Shaping a nanobody against a BrnT family toxin

The starting design is a nanobody whose three binding loops, CDR1 to CDR3, lie across strands and neighboring loops of a BrnT family toxin from Phyllobacterium. Every structure and binding outcome here is computed rather than measured.

The target: MSKFEWDEEKAKRNLRKHGVAFEILDQFEFDTAIEWIDDRYDYGEERIIATAFAGNKLYRLVYTMRGFAPRAISLREANRKEVDEYVRAKKQNMD

The starting nanobody, numbered sequentially rather than by an antibody scheme: QVQLVESGGGLVQPGRSLRLSCAASGYTNIFPFMAWYRQAPGKQRELVASINNFGKSNYADSVKGRFTISRDNGKNTVYLQMNSLKPEDTAVYYCNVPFRSYWGQGTQVTVSS

The predicted pose of the binder on its target:
Amino acid sequence: MSKFEWDEEKAKRNLRKHGVAFEILDQFEFDTAIEWIDDRYDYGEERIIATAFAGNKLYRLVYTMRGFAPRAISLREANRKEVDEYVRAKKQNMD
Amino acid sequence: QVQLVESGGGLVQPGRSLRLSCAASGYTNIFPFMAWYRQAPGKQRELVASINNFGKSNYADSVKGRFTISRDNGKNTVYLQMNSLKPEDTAVYYCNVPFRSYWGQGTQVTVSS
């Protein structure tokens, strides 16, 4: 069982829209992830943006925390800008 | 390498208070969440409290009303104020970031008369 929770209808929509099954989150490398809070909207639950590898590809995950349990909202392959941001953030952590 | 270092543990009598501290190094961004965990001898590590970057906190039922998690604004430093300590709070306390494996040595808290 994945450590993430999700709505199965959202998972189906995400797969149709992005071609990515939420089950790949079992491979998501949180230890090397770079995270941000999505602070564009703050009228309810917080959303966290995480960029990390799952397998050999870099993904962008949006999730929220419900109590102590994470809940996936969307997942897609990182675009070029997000890959560049990931690389810059990793370099800053080394310095 | 991200490193999390816990401090502030000790031996105290029931009913007393302790304040734990945790500082992260090796990560320049601000973690969206940070958390305290504890592990008593012979038991599984359990989540005690978490706090997000805006100060919203969550607590395990066993510590609610007695423990307060807080963090420094704009830093990856987190605290746990533990009031009204009981013998069952005896454990090694760890800080971490959810889903990360940055486990350090922890800090021992022992509550005994």

CDR1 runs along the target strand carrying Glu35 and Ile37. CDR2 meets the target's Glu46 and Phe68. In CDR3, Phe99 sits against the target's Phe30, Met65 and Pro70, while Arg100 and Ser101 face its acidic Glu35 and Asp31. Each round makes substitutions in the incumbent, the best design so far, and is judged against it.

Round 1 makes two changes to the binder, N29W in CDR1 and N52Y in CDR2. The predicted outcome for binding is a decline. Asn29 only grazes the target's Ile34, Glu35 and Trp36, but Asn52 hydrogen bonds to its Glu46. The variant has no reliable pose, so crowding by the large rings is only a guess.

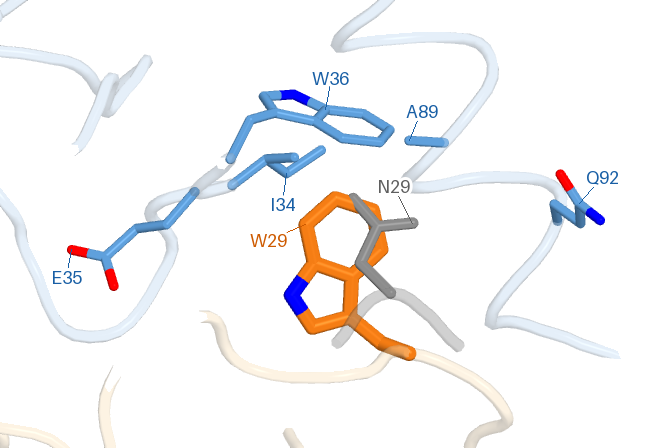
N29W beside the target's Ile34, Glu35 and Trp36, with the old side chain gray, the new one orange and target residues blue. Dashes in these pictures mark polar contacts in a single prediction; the description keeps to bonds found in a majority of the models.

In round 2, F54Y and Y59V in CDR2 seem to do little to predicted binding. Phe54 rests on the target's Ile37 and Glu46, whereas Tyr54 just brushes Ile37 and Asp39. Val59 gives up a faint touch on the target's Phe68. Neither old contact looks essential, and the incumbent stays.

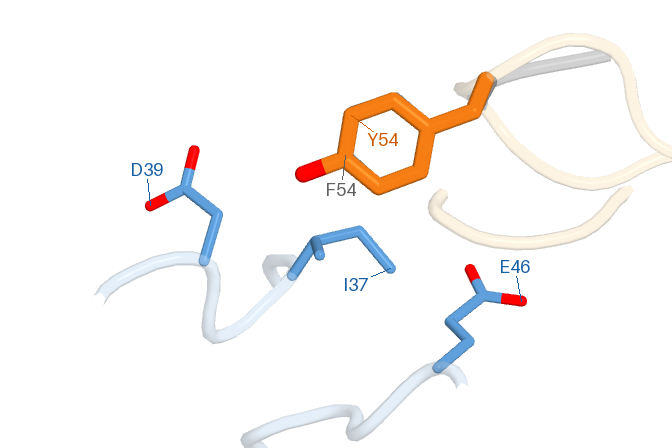
F54Y with the target's Ile37, Asp39 and Glu46.

Carrying Y27T and S101M, the round 3 binder is expected to attach far less firmly. In the incumbent, Tyr27 hydrogen bonds to the backbone of the target's Glu35, and Ser101 to its Asp31. Threonine is much shorter than tyrosine, and methionine lacks serine's hydroxyl. Either loss could matter, but no dependable pose emerges to tell us.

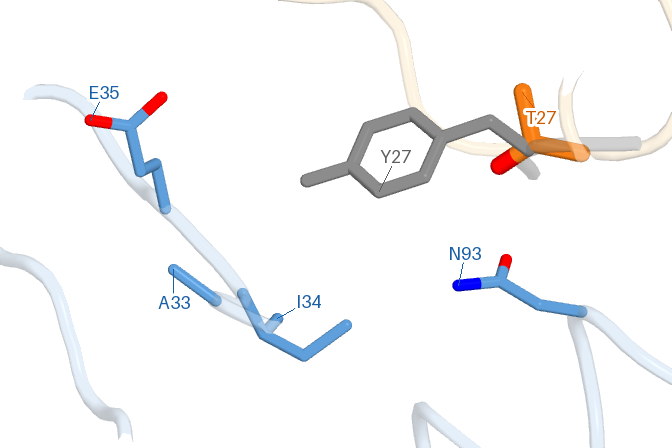
Y27T laid onto the earlier design's pose, near the target's Ile34, Glu35 and Asn93.

The round 4 variant, with F33Y in CDR1 and P98M in CDR3, probably binds more strongly in the model. Tyr33 keeps phenylalanine's packing on the target's Ile48 and Met65 and adds a hydrogen bond to Glu46, a natural fit where a greasy patch borders an acid. Met98 lightly reaches the target's Met65 and Phe68, where proline made no lasting contact. The binder's Thr28 and Pro32 also pick up the target's Gln92 and Trp36 respectively, while Phe54 leaves Glu46. The substitutions share the credit, and both enter the incumbent.

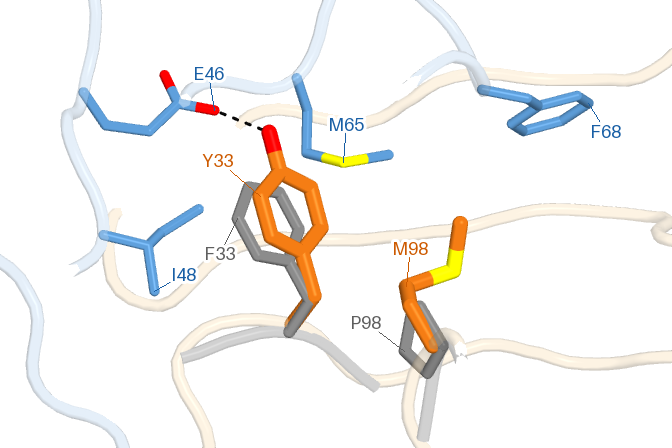
F33Y and P98M with the target's Glu46, Ile48, Met65 and Phe68.

Round 5 introduces F54Y and R100Y, and the computed result is a steep decline. Arg100 forms a salt bridge with the target's Glu35, hydrogen bonds to the backbone of Phe30, and packs on Phe30 and Asp31. Tyr100 keeps only the packing on Asp31. Tyr54 moves from the target's Ile37 to Glu46, and the binder's Tyr33 loses its bond to that acid. Since F54Y was tolerated in round 2, albeit in another background, losing the arginine is the likelier cause.

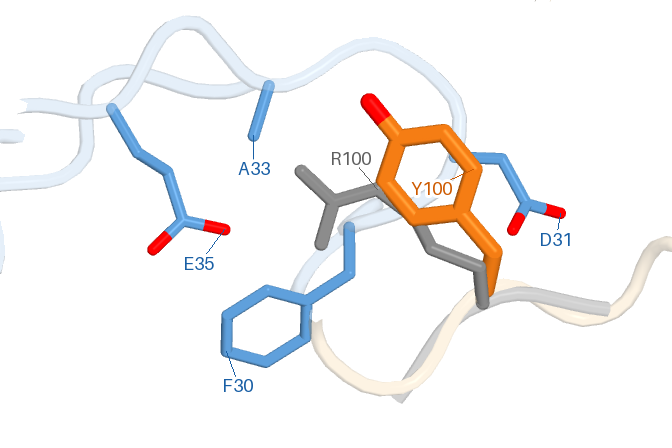
R100Y with the target's Phe30, Asp31 and Glu35.

In round 6, I30L and R100G seem to hurt predicted binding badly. The binder's Ile30 hardly meets the target's Glu35, and leucine is a similar residue. Glycine at 100, however, removes the whole side chain that pairs with Glu35. The pose is too uncertain to read, but the result again suggests that this acidic patch wants a positive partner.

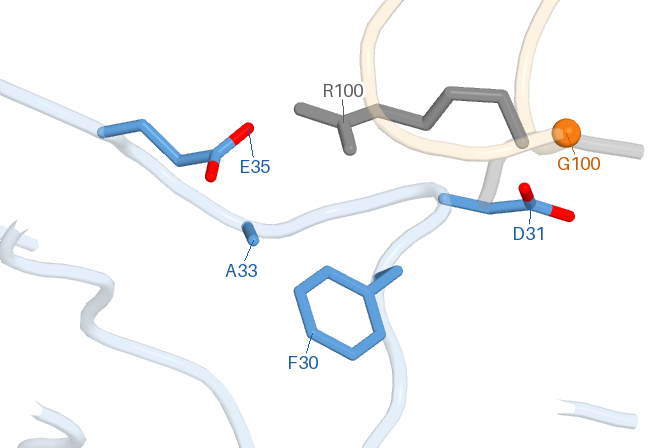
R100G laid onto the earlier design's pose, by the target's Phe30, Asp31 and Glu35.

With N53S and F99L, the round 7 binder is predicted to hold less firmly. Phe99 lies among the target's Phe30, Tyr63, Met65 and Pro70. Leu99 trades Met65 for Phe4 and may fill this hydrophobic patch less well than a flat ring. Ser53 swaps asparagine's packing on the target's Ile37 for a hydrogen bond to Glu46, while the binder's Tyr33 loses its own bond there and Asn58 slips off the target's Gly67.

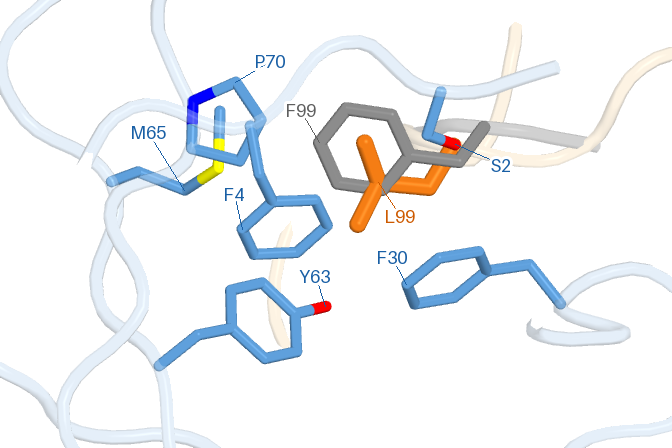
F99L among the target's Phe4, Phe30, Tyr63, Met65 and Pro70.

Round 8's variant, P32V with S57A, is likely to bind more strongly, going by the prediction. Val32 covers the same target residues as proline: Glu35, Trp36, Ile37 and Ile48. Neither serine nor alanine at 57 steadily touches the target. The contacts do not explain the gain, though valine's liking for an extended backbone may suit a loop lying along a strand. Both substitutions are carried forward.

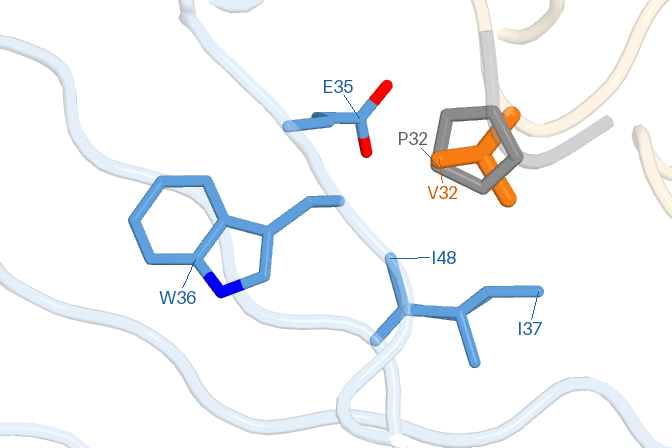
P32V against the target's Glu35, Trp36, Ile37 and Ile48.

Round 9 changes CDR2 with S50D and N58E. The modelled outcome is a sharp drop in binding. Ser50 and Asn58 both lean on the target's Phe68, and Asn58 also on Gly67. No trustworthy pose is found for the variant. Carboxylates are costly to strip of water, and an aromatic ring probably offers them little in return.

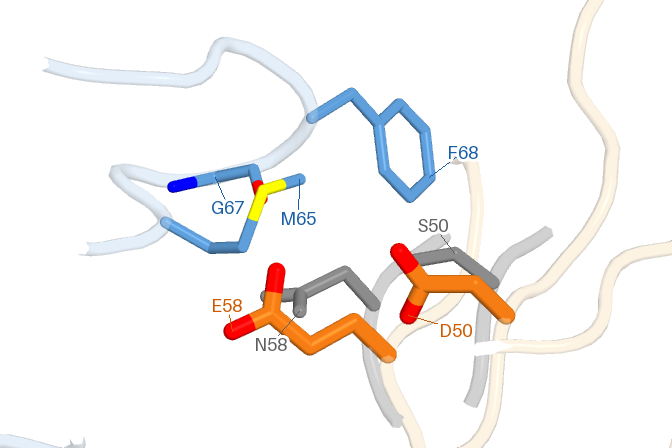
S50D and N58E near the target's Met65, Gly67 and Phe68.

The round 10 pair, F99Y and S101H, appears to do heavy damage to predicted binding. Tyrosine would bring a hydroxyl into the hydrophobic patch around the target's Phe30 and Met65, and histidine replaces the small serine that bonds to its Asp31. Either could be disruptive, and the model settles on no clear pose.

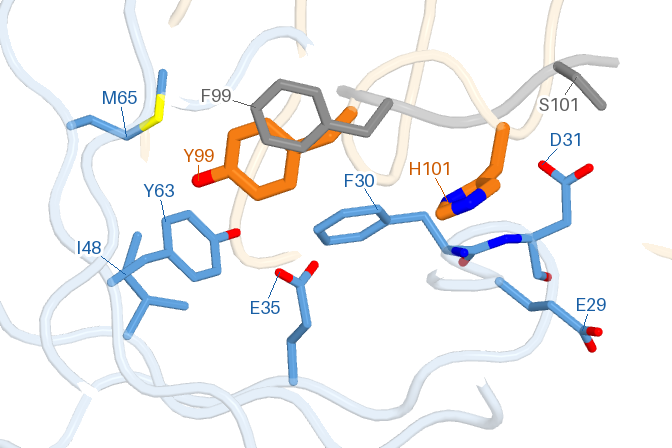
F99Y and S101H laid onto the earlier design's pose, near the target's Phe30, Asp31, Tyr63 and Met65.

Carrying S50Y and N52K, the binder in round 11 is expected to attach less firmly. Tyr50 extends beyond the target's Phe68 to Met65 and Gly67, hydrogen bonding to the latter's backbone, and the binder's Ala60 reaches Phe68 too. Lys52, despite its complementary charge, merely lies against the target's Glu46, where asparagine made a hydrogen bond. That lost bond may outweigh the added contact.

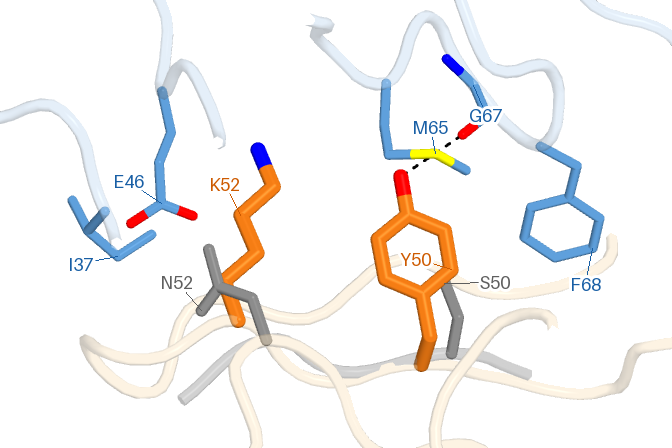
S50Y and N52K with the target's Glu46, Met65, Gly67 and Phe68.

The N29G and N58D variant of round 12 probably binds less strongly in the model. Gly29 skims the target's Ile34 and Glu35, where asparagine skimmed Asn93, and Asp58 keeps the packing on its Gly67 and Phe68. The binder's Thr28, Asn53 and Phe54 gain contacts, while Tyr33 stops packing on the target's Glu46. A floppier CDR1 or a charge beside Phe68 could be responsible.

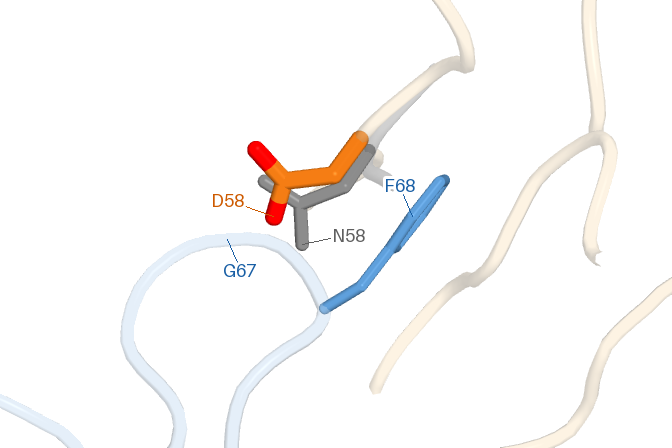
N58D with the target's Gly67 and Phe68.

Round 13 brings N29L and F54G, and the predicted outcome is a large decline. Leu29 is as marginal against the target's Asn93 as asparagine was, while Gly54 abandons Ile37. The binder's Asn52 gains packing on the target's Glu46 as Tyr33 loses it. Position 54 may need a side chain within reach of Ile37.

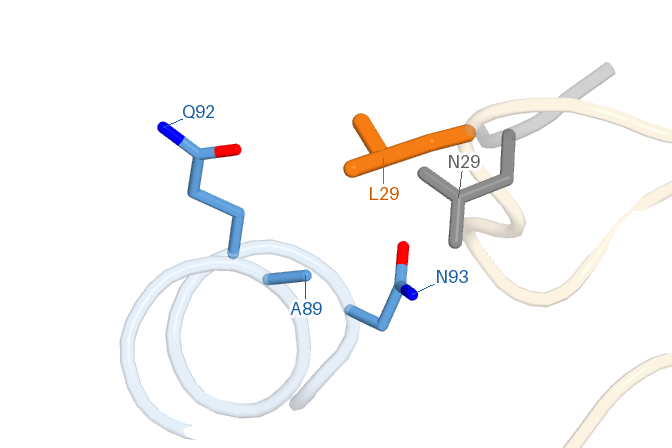
N29L near the target's Ala89, Gln92 and Asn93.

In round 14, N29G and K56R seem to hurt computed binding severely. Gly29 keeps a faint touch on the target's Asn93. Lys56 grazes its Glu46 and Met65, and Arg56 only Glu46. Such small shifts do not account for the result, though every variant replacing Asn29 has fared worse.

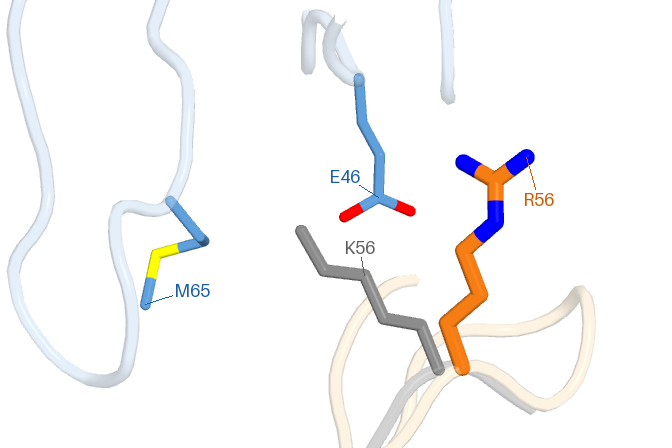
K56R near the target's Glu46 and Met65.

With Y59L and M98F, round 15's binder is modelled as attaching much less firmly. Leu59 brushes the target's Phe68 as tyrosine did, and Phe98 packs on its Met65 as methionine did. The neighboring Phe99, however, leaves the target's Met65 and picks up Phe4. The Leu99 variant made the same shift, which hints that this contact with Met65 matters.

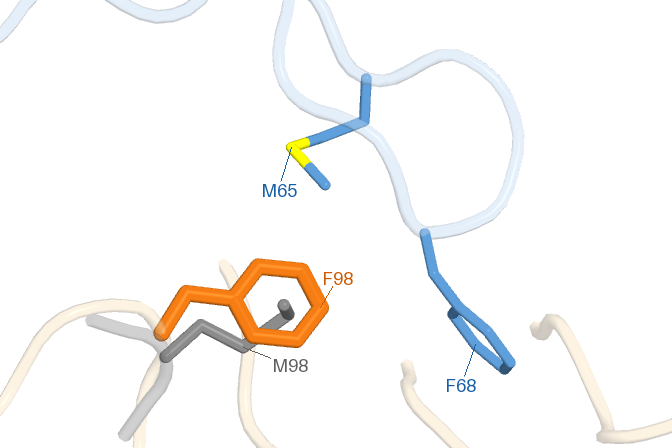
M98F with the target's Met65 and Phe68.

The round 16 variant, I30S with F54R, is predicted to bind more strongly. Where isoleucine scarcely met the target's Glu35, Ser30 hydrogen bonds to that residue's backbone, including a backbone-to-backbone bond. A small polar residue plausibly lets CDR1 settle closer to the strand. Arg54 preserves the packing on the target's Ile37 and adds a salt bridge to Asp39, using both its long stem and its charged tip. Either may drive the gain, and both join the incumbent.

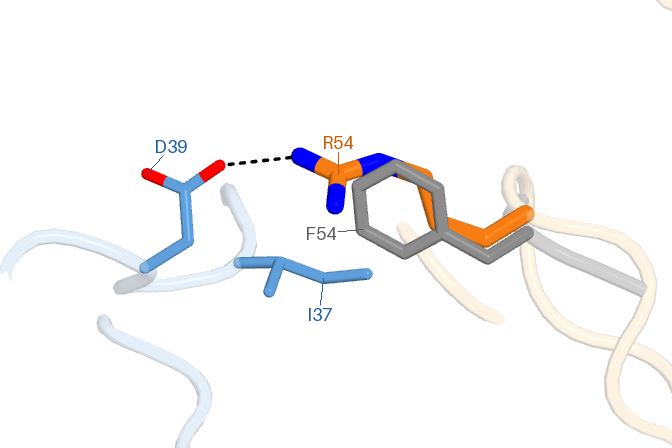
F54R with the target's Ile37 and Asp39.

Round 17 makes the substitutions Y33S and N58D, and the computed outcome is a decline. Ser33 retains only a light touch on the target's Ile48, giving up tyrosine's hydrogen bond to Glu46 and its packing on Glu46 and Met65. Asp58 again rests on the target's Gly67 and Phe68. The binder's Met98 and Asn29 lose packing, while Ser30 and Tyr102 gain some. Serine is probably too short here, though the new acid may contribute.

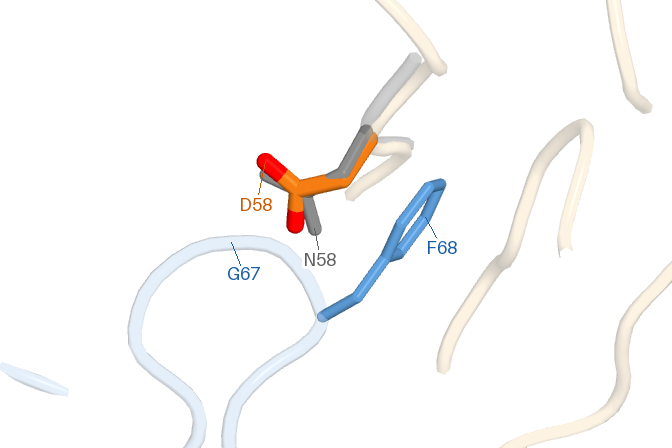
N58D beside the target's Gly67 and Phe68.

The best design overall comes from round 16 and carries I30S, P32V, F33Y, F54R, S57A and P98M. It is predicted to bind far better than the start, with a confidently modelled interface.

Its sequence: QVQLVESGGGLVQPGRSLRLSCAASGYTNSFVYMAWYRQAPGKQRELVASINNRGKANYADSVKGRFTISRDNGKNTVYLQMNSLKPEDTAVYYCNVMFRSYWGQGTQVTVSS

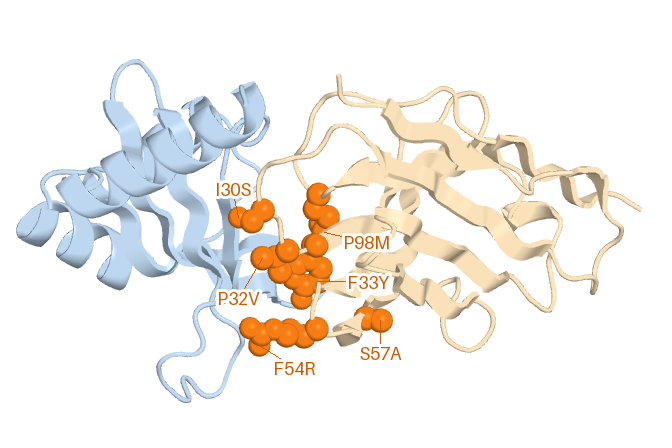
The final complex, target pale blue and binder pale orange, with side chains that differ from the start as orange spheres.

The predictions favor a binder that covers this target's hydrophobic patches and pairs with the acids around them. In CDR3, that means Phe99 against the target's Phe30, Tyr63, Met65 and Pro70, flexible Met98 on its Met65, positive Arg100 at its Glu35, and small, polar Ser101 at its Asp31. In CDR1, they favor Thr28 and Asn29 bonding to the target's Asn93, Ser30 and Val32 along its Glu35 strand, and Tyr33 spanning its Ile48, Met65 and Glu46. In CDR2, Asn52 bonds to the target's Glu46, Arg54 links its Ile37 and Asp39, and neutral Ser50 and Asn58 join framework Leu47 around its Phe68.

Since substitutions came in pairs, the warnings for single positions are inferences. The predictions disfavor acids facing the target's Phe68, replacing the binder's Asn29, Asn52, Phe99, Arg100 or Ser101, a rigid ring at 98, and cutting back the side chains at 33 and 54.